Mutating a Helical Minibinder at the Surface of a Hemerythrin-like Protein

The target was a hemerythrin-like domain-containing protein from Sandaracinus amylolyticus, and the starting design was a 66-residue minibinder.

Target sequence: MRRSDQFRRQHQELQELAVEIGTHLRVEVLEQDASVCRRLVARFAGKLRVHAAMENDALYPELLRHDDPQVRQLAERLVRELGPVYEGFDAYEARWSSAHAISIEPRAFVVSTLETFEMLRRRMATENKQLYPVVDALVR

Starting design: MEEKKIERLEERIEYMKAIIIFMARMFKDADDNPKTEQNFKKAVNAQRKAYARLARALRRAKRRAR

Structure prediction before any mutation:
Amino acid sequence: MRRSDQFRRQHQELQELAVEIGTHLRVEVLEQDASVCRRLVARFAGKLRVHAAMENDALYPELLRHDDPQVRQLAERLVRELGPVYEGFDAYEARWSSAHAISIEPRAFVVSTLETFEMLRRRMATENKQLYPVVDALVR
Amino acid sequence: MEEKKIERLEERIEYMKAIIIFMARMFKDADDNPKTEQNFKKAVNAQRKAYARLARALRRAKRRAR
């Protein structure tokens, strides 16, 4: 229906998985066994990377060369802002790369997860509110 | 001994609060999906109940420490 529908569904899948990760952020459980939580983070990371690749391949190139300078300026800003978001998530995943790494610093993992995923939540909201309506308006 | 128990309960409560806020924000941003909405509400409600139990345990521990 809308060109952005697939991207919005991907956000919903990421958001659902983020809530599921939230249900596993109990320090005493992570100390004993963080393997379920680590697998959920890995699954989130995989879905996020596919989502990002699709936006970079399918949406941003068209917007960056669009005739309307307001569309180009929006795309340029949103692409510029993506770098820190993905760099932050990559650092997060590298720090928490195994169940063992989580289990020896579970408090730091909880704080890091809440901060990183709040950053991702805000980015997805920006895309839903600013990017995708522009994308949908371009279709004829 | 009792001071350590109070400190651990306070820590658990602060983490539970932060986690509830995170899940609620993520749920608020999600588009309507009846299955997703039901699952989010169940998870948030279970965490709120656990938070209430911990808050009660903390009040009891503080009374015993007096």
């Amino acid at each position: 229906m809308r060109r952005s529908d697939q991207f919005r569904r991907q956000h919903q899948e990421l958001q659902e998985l983020a809530v599921e990760i939230g249900t596993h952020l109990r320090v005493e459980v992570l100390e004993q066994d963080a393997s379920v939580c680590r697998r959920l983070v890995a699954r989130f990371a995989g879905k996020l990377r596919v989502h990002a690749a699709m936006e970079n391949d399918a949406l941003y190139p068209e917007l960056l060369r669009h005739d309307d300078p307001q569309v180009r300026q929006l795309a340029e800003r949103l692409v510029r802002e993506l770098g820190p978001v993905y760099e932050g998530f990559d650092a997060y995943e590298a720090r928490w790369s195994s169940a063992h790494a989580i289990s020896i610093e579970p408090r730091a993992f909880v704080v890091s997860t809440l901060e990183t995923f709040e950053m991702l939540r805000r980015r997805m909201a920006t895309e839903n509110k600013q990017l995708y309506p522009v994308v949908d308006a371009l279709v004829r | 001994m009792e001071e350590k128990k109070i400190e651990r309960l306070e820590e658990r409560i602060e983490y539970m609060k932060a986690i509830i806020i995170f899940m609620a924000r993520m749920f608020k941003d999600a588009d309507d999906n009846p299955k997703t909405e039901q699952n989010f509400k169940k998870a948030v409600n279970a965490q709120r109940k656990a938070y209430a139990r911990l808050a009660r345990a903390l009040r009891r521990a503080k009374r015993r420490a007096r």

Two binder helices, joined by a loop, lay against a largely helical site. The first made most of the contacts, setting Y15, I19, F22, M23 and M26 on a mostly nonpolar strip that included target A18, V19, G22, L114 and F117. Around this strip, binder E11, R12, R25 and D29 formed salt bridges with target R107, E28, E118 and R121, respectively. The loop reached target Q12, and the second helix contributed F40.

All structures and outcomes here are computer predictions of binding, not measurements. Mutations always refer to the binder, and each trial was compared with the current lead, the best design up to that point.

1. Y15L shrank a side chain resting on target V27, R107 and V110, and M23Q replaced one on target V19 and G22. Predicted binding was essentially unchanged, so the starting design stayed. L15 kept only target R107, while Q23 added a hydrogen bond to the target's V19 backbone, perhaps offsetting the lost packing.

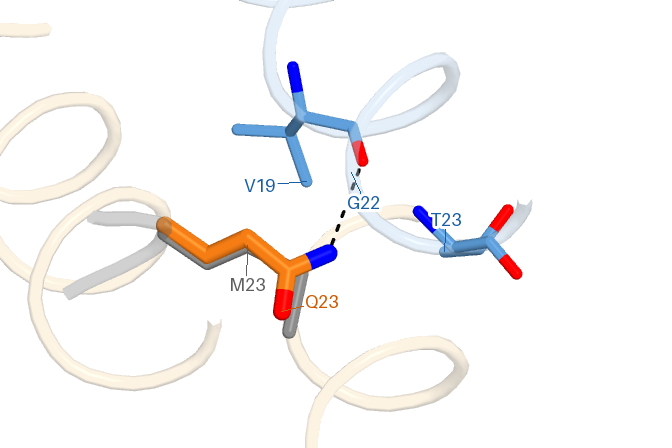
M23Q beside target V19, G22 and T23, with the old side chain gray, the new one orange and target residues blue. Only one of the repeated predictions is pictured each time, with dashes for its possible hydrogen bonds; only those that persist from model to model count as bonds in the text.

2. D31I altered the loop's contact with target Q12, F40E replaced a ring on target Q15, E16 and V19, and Q47H changed a residue grazing target T23. The variant scored far below the current lead, with no reliable placement on the target. A carboxylate near target E16 may have been repelled, though any of these mutations could have been responsible.

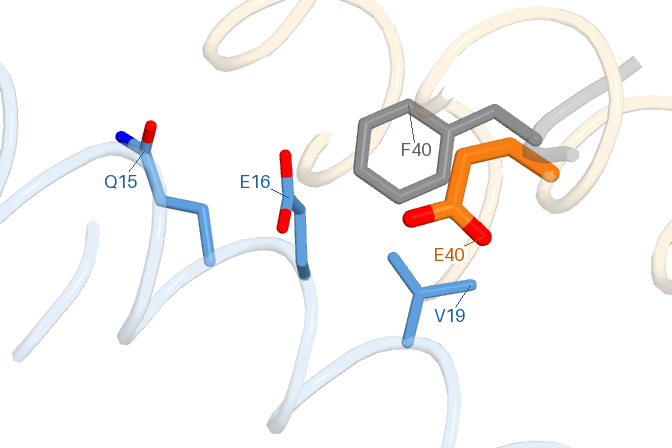
F40E with target Q15, E16 and V19.

3. I19T changed a residue packed on target G22 and L25. With it came A30N and D32S, which barely reached target Q15 and Q12, respectively, and L54Y, which had no steady partner. Together they were predicted to strengthen binding and became the current lead. T19 preserved the packing, N30 hydrogen-bonded to target Q15 and the Q12 backbone, and Y54 to target R26 and E28. These added bonds plausibly helped, but no mutation was tested alone.

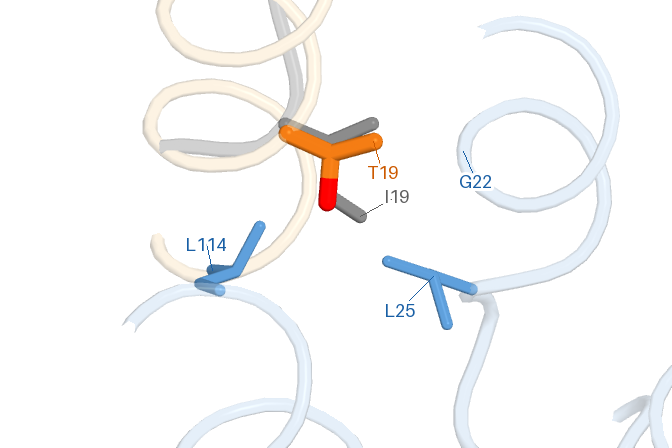
I19T with target G22, L25 and L114.

4. F22L removed a ring from target A18, L114 and F117, and F40M another from target Q15, E16 and V19. Q47I replaced a glutamine that now touched target T23 and hydrogen-bonded to the G22 backbone. A large predicted loss followed. L22 no longer reached target A18, M40 gave up target Q15, and I47 lost the hydrogen bond. Poorer filling of the nonpolar strip and the missing bond were both plausible causes.

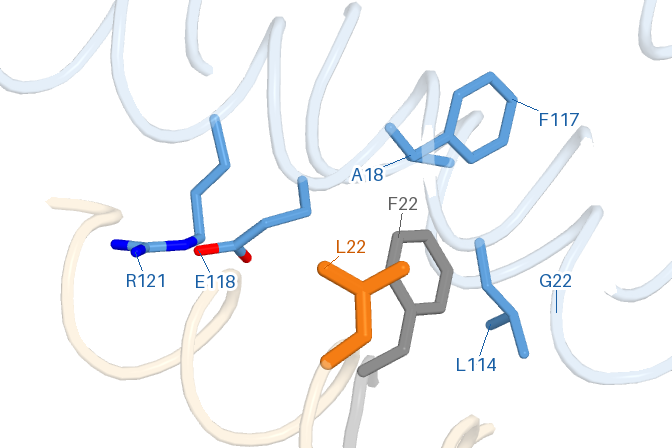
F22L with target A18, G22, L114, F117, E118 and R121.

5. E11Q neutralized the partner of target R107, D31L changed a residue whose backbone bonded to target Q12, and Q47K placed a charge by target G22 and T23. The set was predicted to weaken binding sharply. Q11 barely reached the arginine and L31 lost steady contact. Since K47 still bonded to the target backbone, the contacts pointed more toward the lost salt bridge and loop bond.

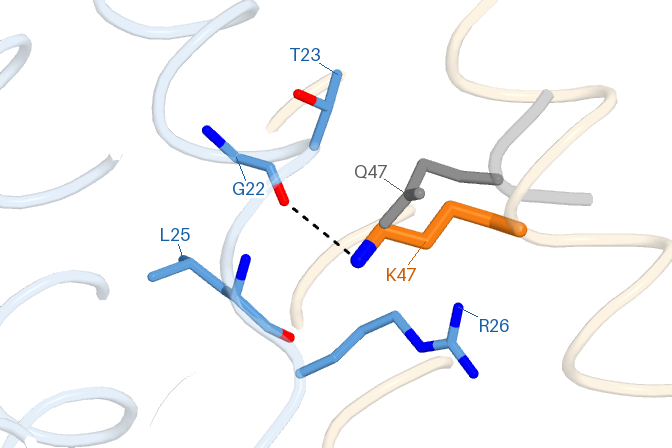
Q47K with target G22, T23, L25 and R26.

6. M26E introduced an acid where methionine lay on target Q15, A18, V19 and R121, and Q47T shortened the residue bonded to target G22. Binding was predicted to diminish greatly, and no dependable pose emerged. Burying a charge against nonpolar residues was probably costly despite the nearby arginine, and threonine may have been too short to reach the backbone.

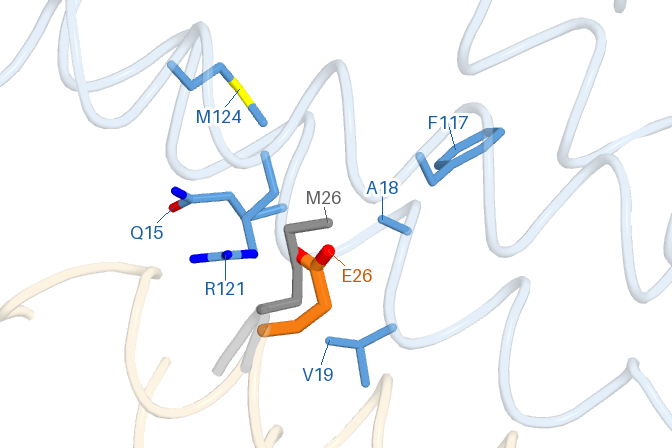
M26E, overlaid on the earlier design's pose, with target Q15, A18, V19, F117, R121 and M124.

7. E11H and D29N removed the acids paired with target R107 and R121. R25D reversed a charge resting on target R121, and Y54H replaced the tyrosine bonded to target R26 and E28. This variant scored far below the current lead and could not be confidently positioned. It gave up complementary charges and put an acid near target E118, which may together have undone the interface.

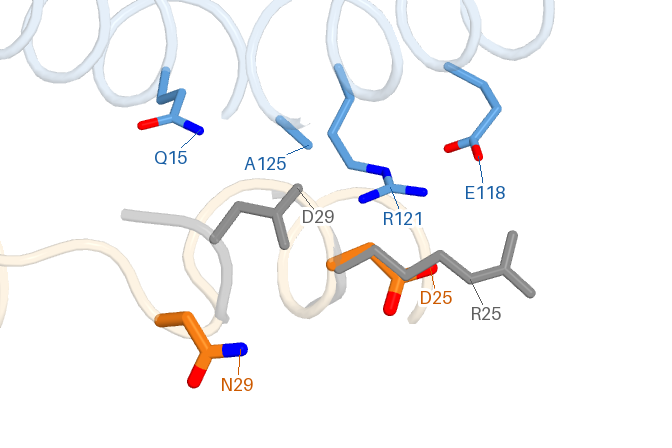
R25D and D29N with target Q15, E118, R121 and A125.

8. A18D changed a residue grazing target L114, D29S the salt-bridge partner of target R121, Q47Y the donor to target G22, and R53K a residue near the like-charged target R26. The predicted loss was large. S29 and Y47 both made hydrogen bonds, but the bridge to target R121 disappeared, as did that between binder R12 and target E28. Those losses, or an acid beside a leucine, may explain the result.

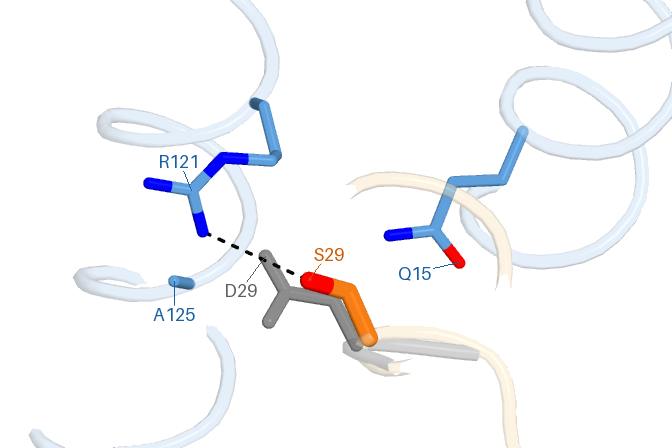
D29S with target Q15, R121 and A125.

9. F40N replaced the ring on target Q15, E16 and V19, while A50W and R53D changed residues near target R26. The design scored about level with the current lead and was not kept. N40 touched only target V19, W50 packed on target R26, and D53 found no steady partner. The new packing and relief of repulsion may have balanced the lost contacts.

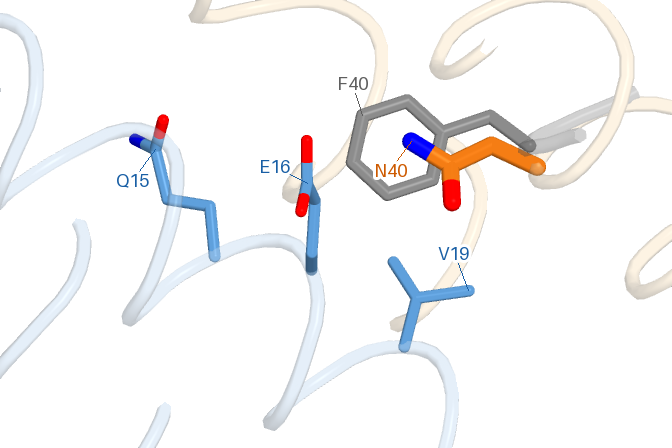
F40N with target Q15, E16 and V19.

10. R25S shortened the side chain lying on target R121, and F40K put a lysine where the ring met target Q15, E16 and V19. The pair was predicted to weaken binding. S25 hardly touched the target, K40 kept only target Q15, and binder N30 lost its bond to target Q12. Reduced packing seemed the likeliest cause.

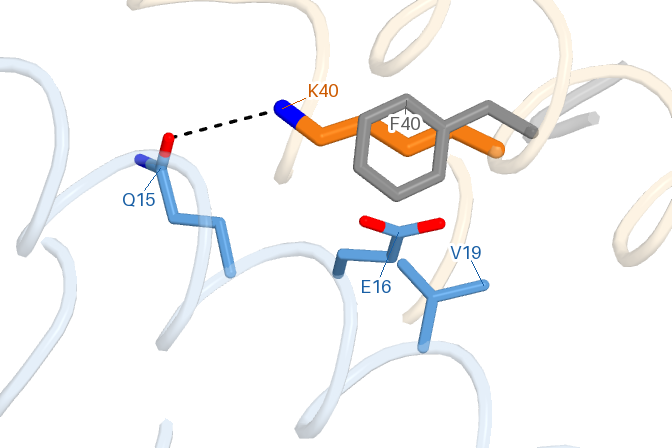
F40K with target Q15, E16 and V19.

11. E11N and R12F replaced the salt-bridge partners of target R107 and E28, and R25Q altered the residue on target R121. The result was a predicted loss. F12 packed on target V27 and E28, and Q25 stayed on the arginine, but N11 barely made contact. The added packing apparently could not make up for the broken charge pairs.

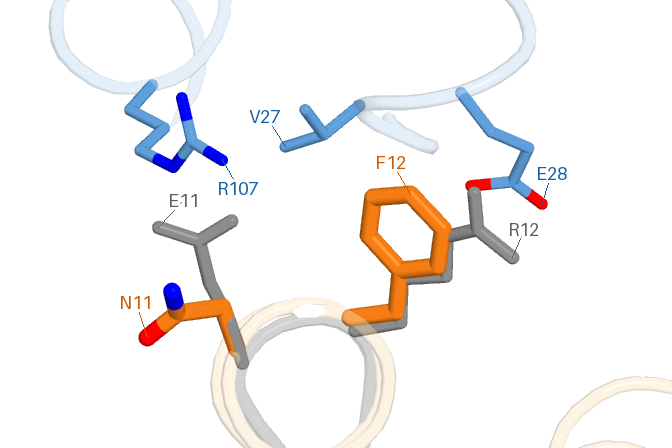
R12F and E11N with target V27, E28 and R107.

12. M26F enlarged the residue on target Q15, A18, V19 and R121, while F40M replaced the ring on target Q15, E16 and V19. They were predicted to boost binding and were carried forward. F26 traded target V19 for F117, and M40 retained target E16 and V19. Aromatic packing against target F117 was a reasonable explanation, although F26 was not tested separately.

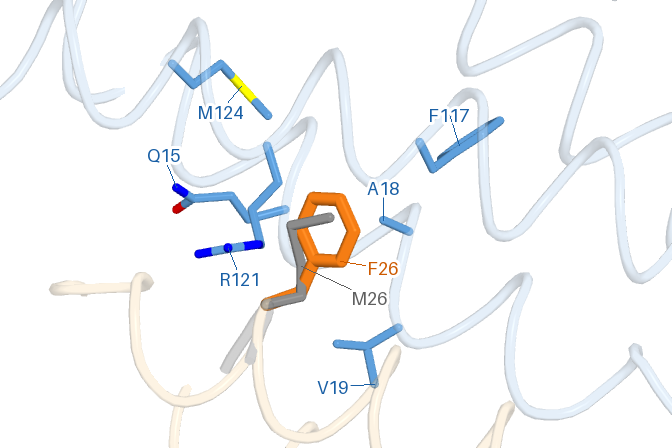
M26F with target Q15, A18, V19, F117, R121 and M124.

13. Y15L changed the residue on target V27, R107 and V110, and F22M the one on target A18, G22, L114 and F117. A18L enlarged a residue grazing target L114, and A46G lay away from the interface. The variant scored far below the current lead. It moved to another surface, around target R39, A42 and R43, suggesting that the altered face no longer matched the original site.

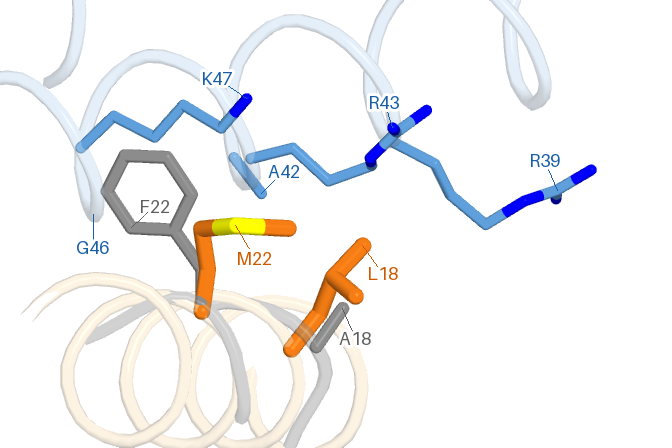
F22M and A18L with target R39, A42, R43, G46 and K47, the old binder overlaid on the variant's pose.

14. R12K changed the partner of target E28, and A43D a residue just brushing target V19 and T23. Predicted binding hardly moved, and the current lead stood. K12 lost the salt bridge, while D43 packed against both its neighbours, so the effects may have cancelled.

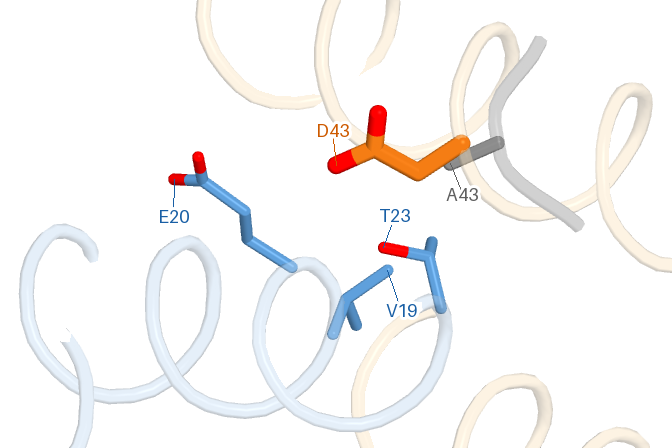
A43D with target V19, E20 and T23.

15. R12H replaced the arginine paired with target E28, and F26L the ring on target Q15, A18, F117 and R121. Binding was predicted to weaken severely. H12 made little contact, L26 lost target F117, and binder F22 slipped off target A18 and G22. Because the same salt bridge had been lost without net cost in trial 14, the missing ring was the stronger suspect.

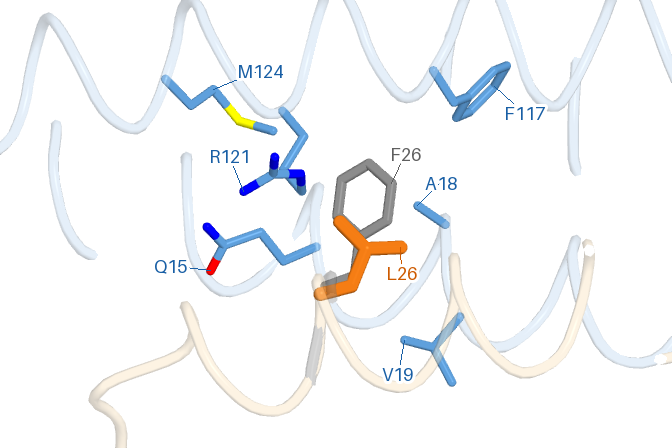
F26L with target Q15, A18, V19, F117, R121 and M124.

16. T36K changed a residue touching target E16, A43Q one brushing target V19 and T23, and R53A the arginine near target R26. A predicted gain made this the current lead. K36 formed a salt bridge with target E16, which also accepted a hydrogen bond from binder S32. Q43 packed on target V19 and T23, and A53 removed a like-charge pairing. Better charge matching and packing probably shared the credit.

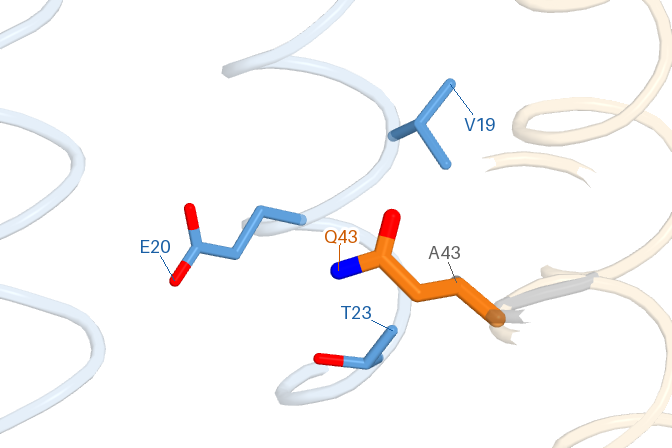
A43Q with target V19, E20 and T23.

17. M23Q replaced a methionine on target G22 and T23, and A46G changed a residue without steady target contact. The pair scored below the current lead. Q23 bonded to the target's V19 backbone but left T23, and binder S32 lost its bond to target E16. Glycine may also have destabilized the second helix.

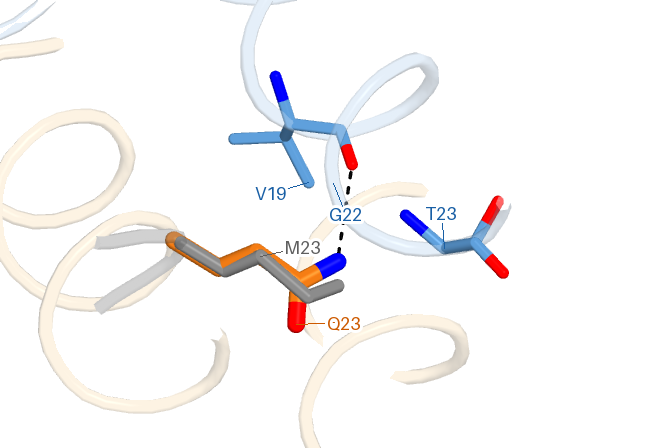
M23Q with target V19, G22 and T23.

18. Y15L altered the residue on target V27, R107 and V110, and M16S the one on target R26. N30S and Y54L replaced hydrogen-bonding partners of target Q12 and Q15, and of target E28, respectively. No clear change in binding was predicted, and the variant was set aside. L15 kept target R107 and V110, S30 only packed on target Q15, and S16 and L54 lost contact. The contacts did not explain why this cost so little.

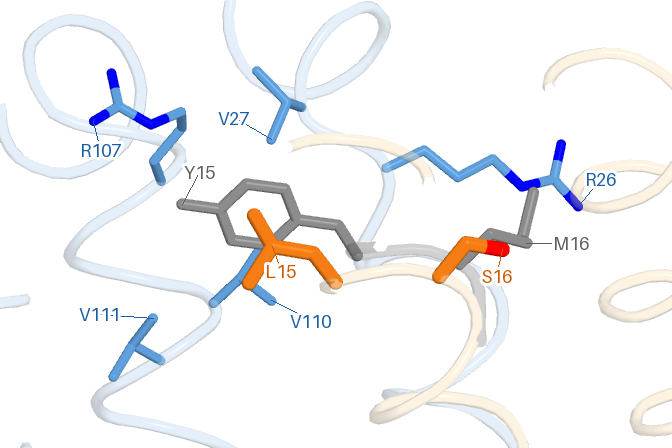
Y15L and M16S with target R26, V27, R107, V110 and V111.

19. E11V removed the acid paired with target R107, and M23Q again replaced the methionine on target G22 and T23. They were predicted to diminish binding. V11 packed on the arginine without a salt bridge, and Q23 hydrogen-bonded to target T23 and the V19 backbone. Those bonds apparently did not compensate for losing the bridge and the bond from binder S32 to target E16.

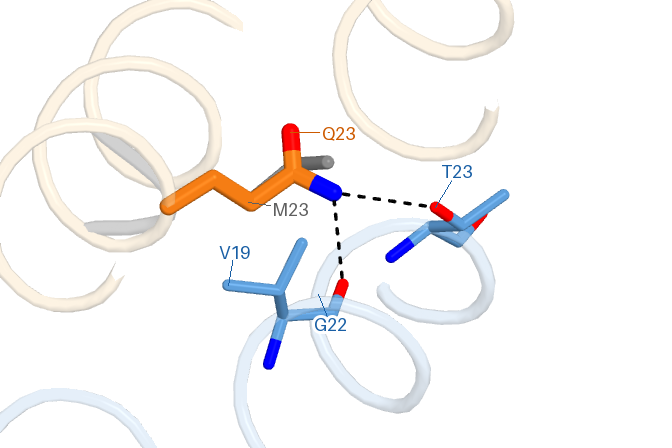
M23Q with target V19, G22 and T23.

The best design came from trial 16. It carried I19T, M26F, A30N, D32S, T36K, F40M, A43Q, R53A and L54Y, had a confidently modelled interface, and scored far above the start.

Final design: MEEKKIERLEERIEYMKATIIFMARFFKDNDSNPKKEQNMKKQVNAQRKAYAAYARALRRAKRRAR

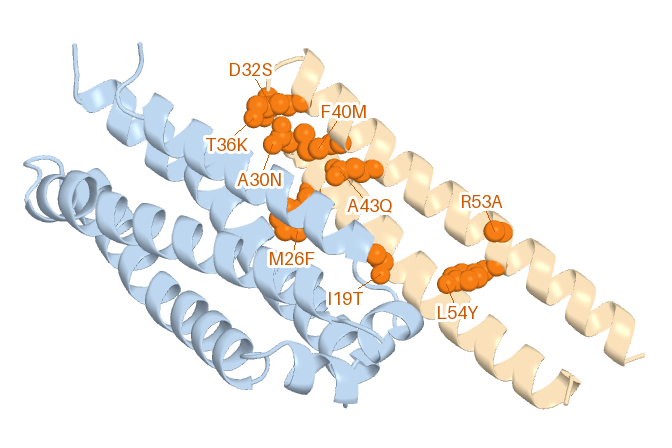
The final complex, with the target pale blue, the binder pale orange and side chains that differ from the start as orange spheres.

Because mutations always came in groups, the lessons for single positions remain inferences. The predictions favored aromatic rings at binder positions 22 and 26, covering target A18, L114 and F117, with methionine at 23 over target G22 and T23. Around that core they favored acids at binder 11 and 29 for target R107 and R121, arginine at 25 near target E118, lysine at 36 for target E16, and glutamine at 47 for the target's G22 backbone. Methionine at binder 40 and glutamine at 43 suited the surface around target V19, while positions 15, 30 and 54 tolerated some substitution.

The changes to avoid were smaller or charged replacements for the core rings, charged residues at binder 40, and any substitution tried at 11, 25, 29 or 47, all of which appeared only in variants predicted to bind more weakly.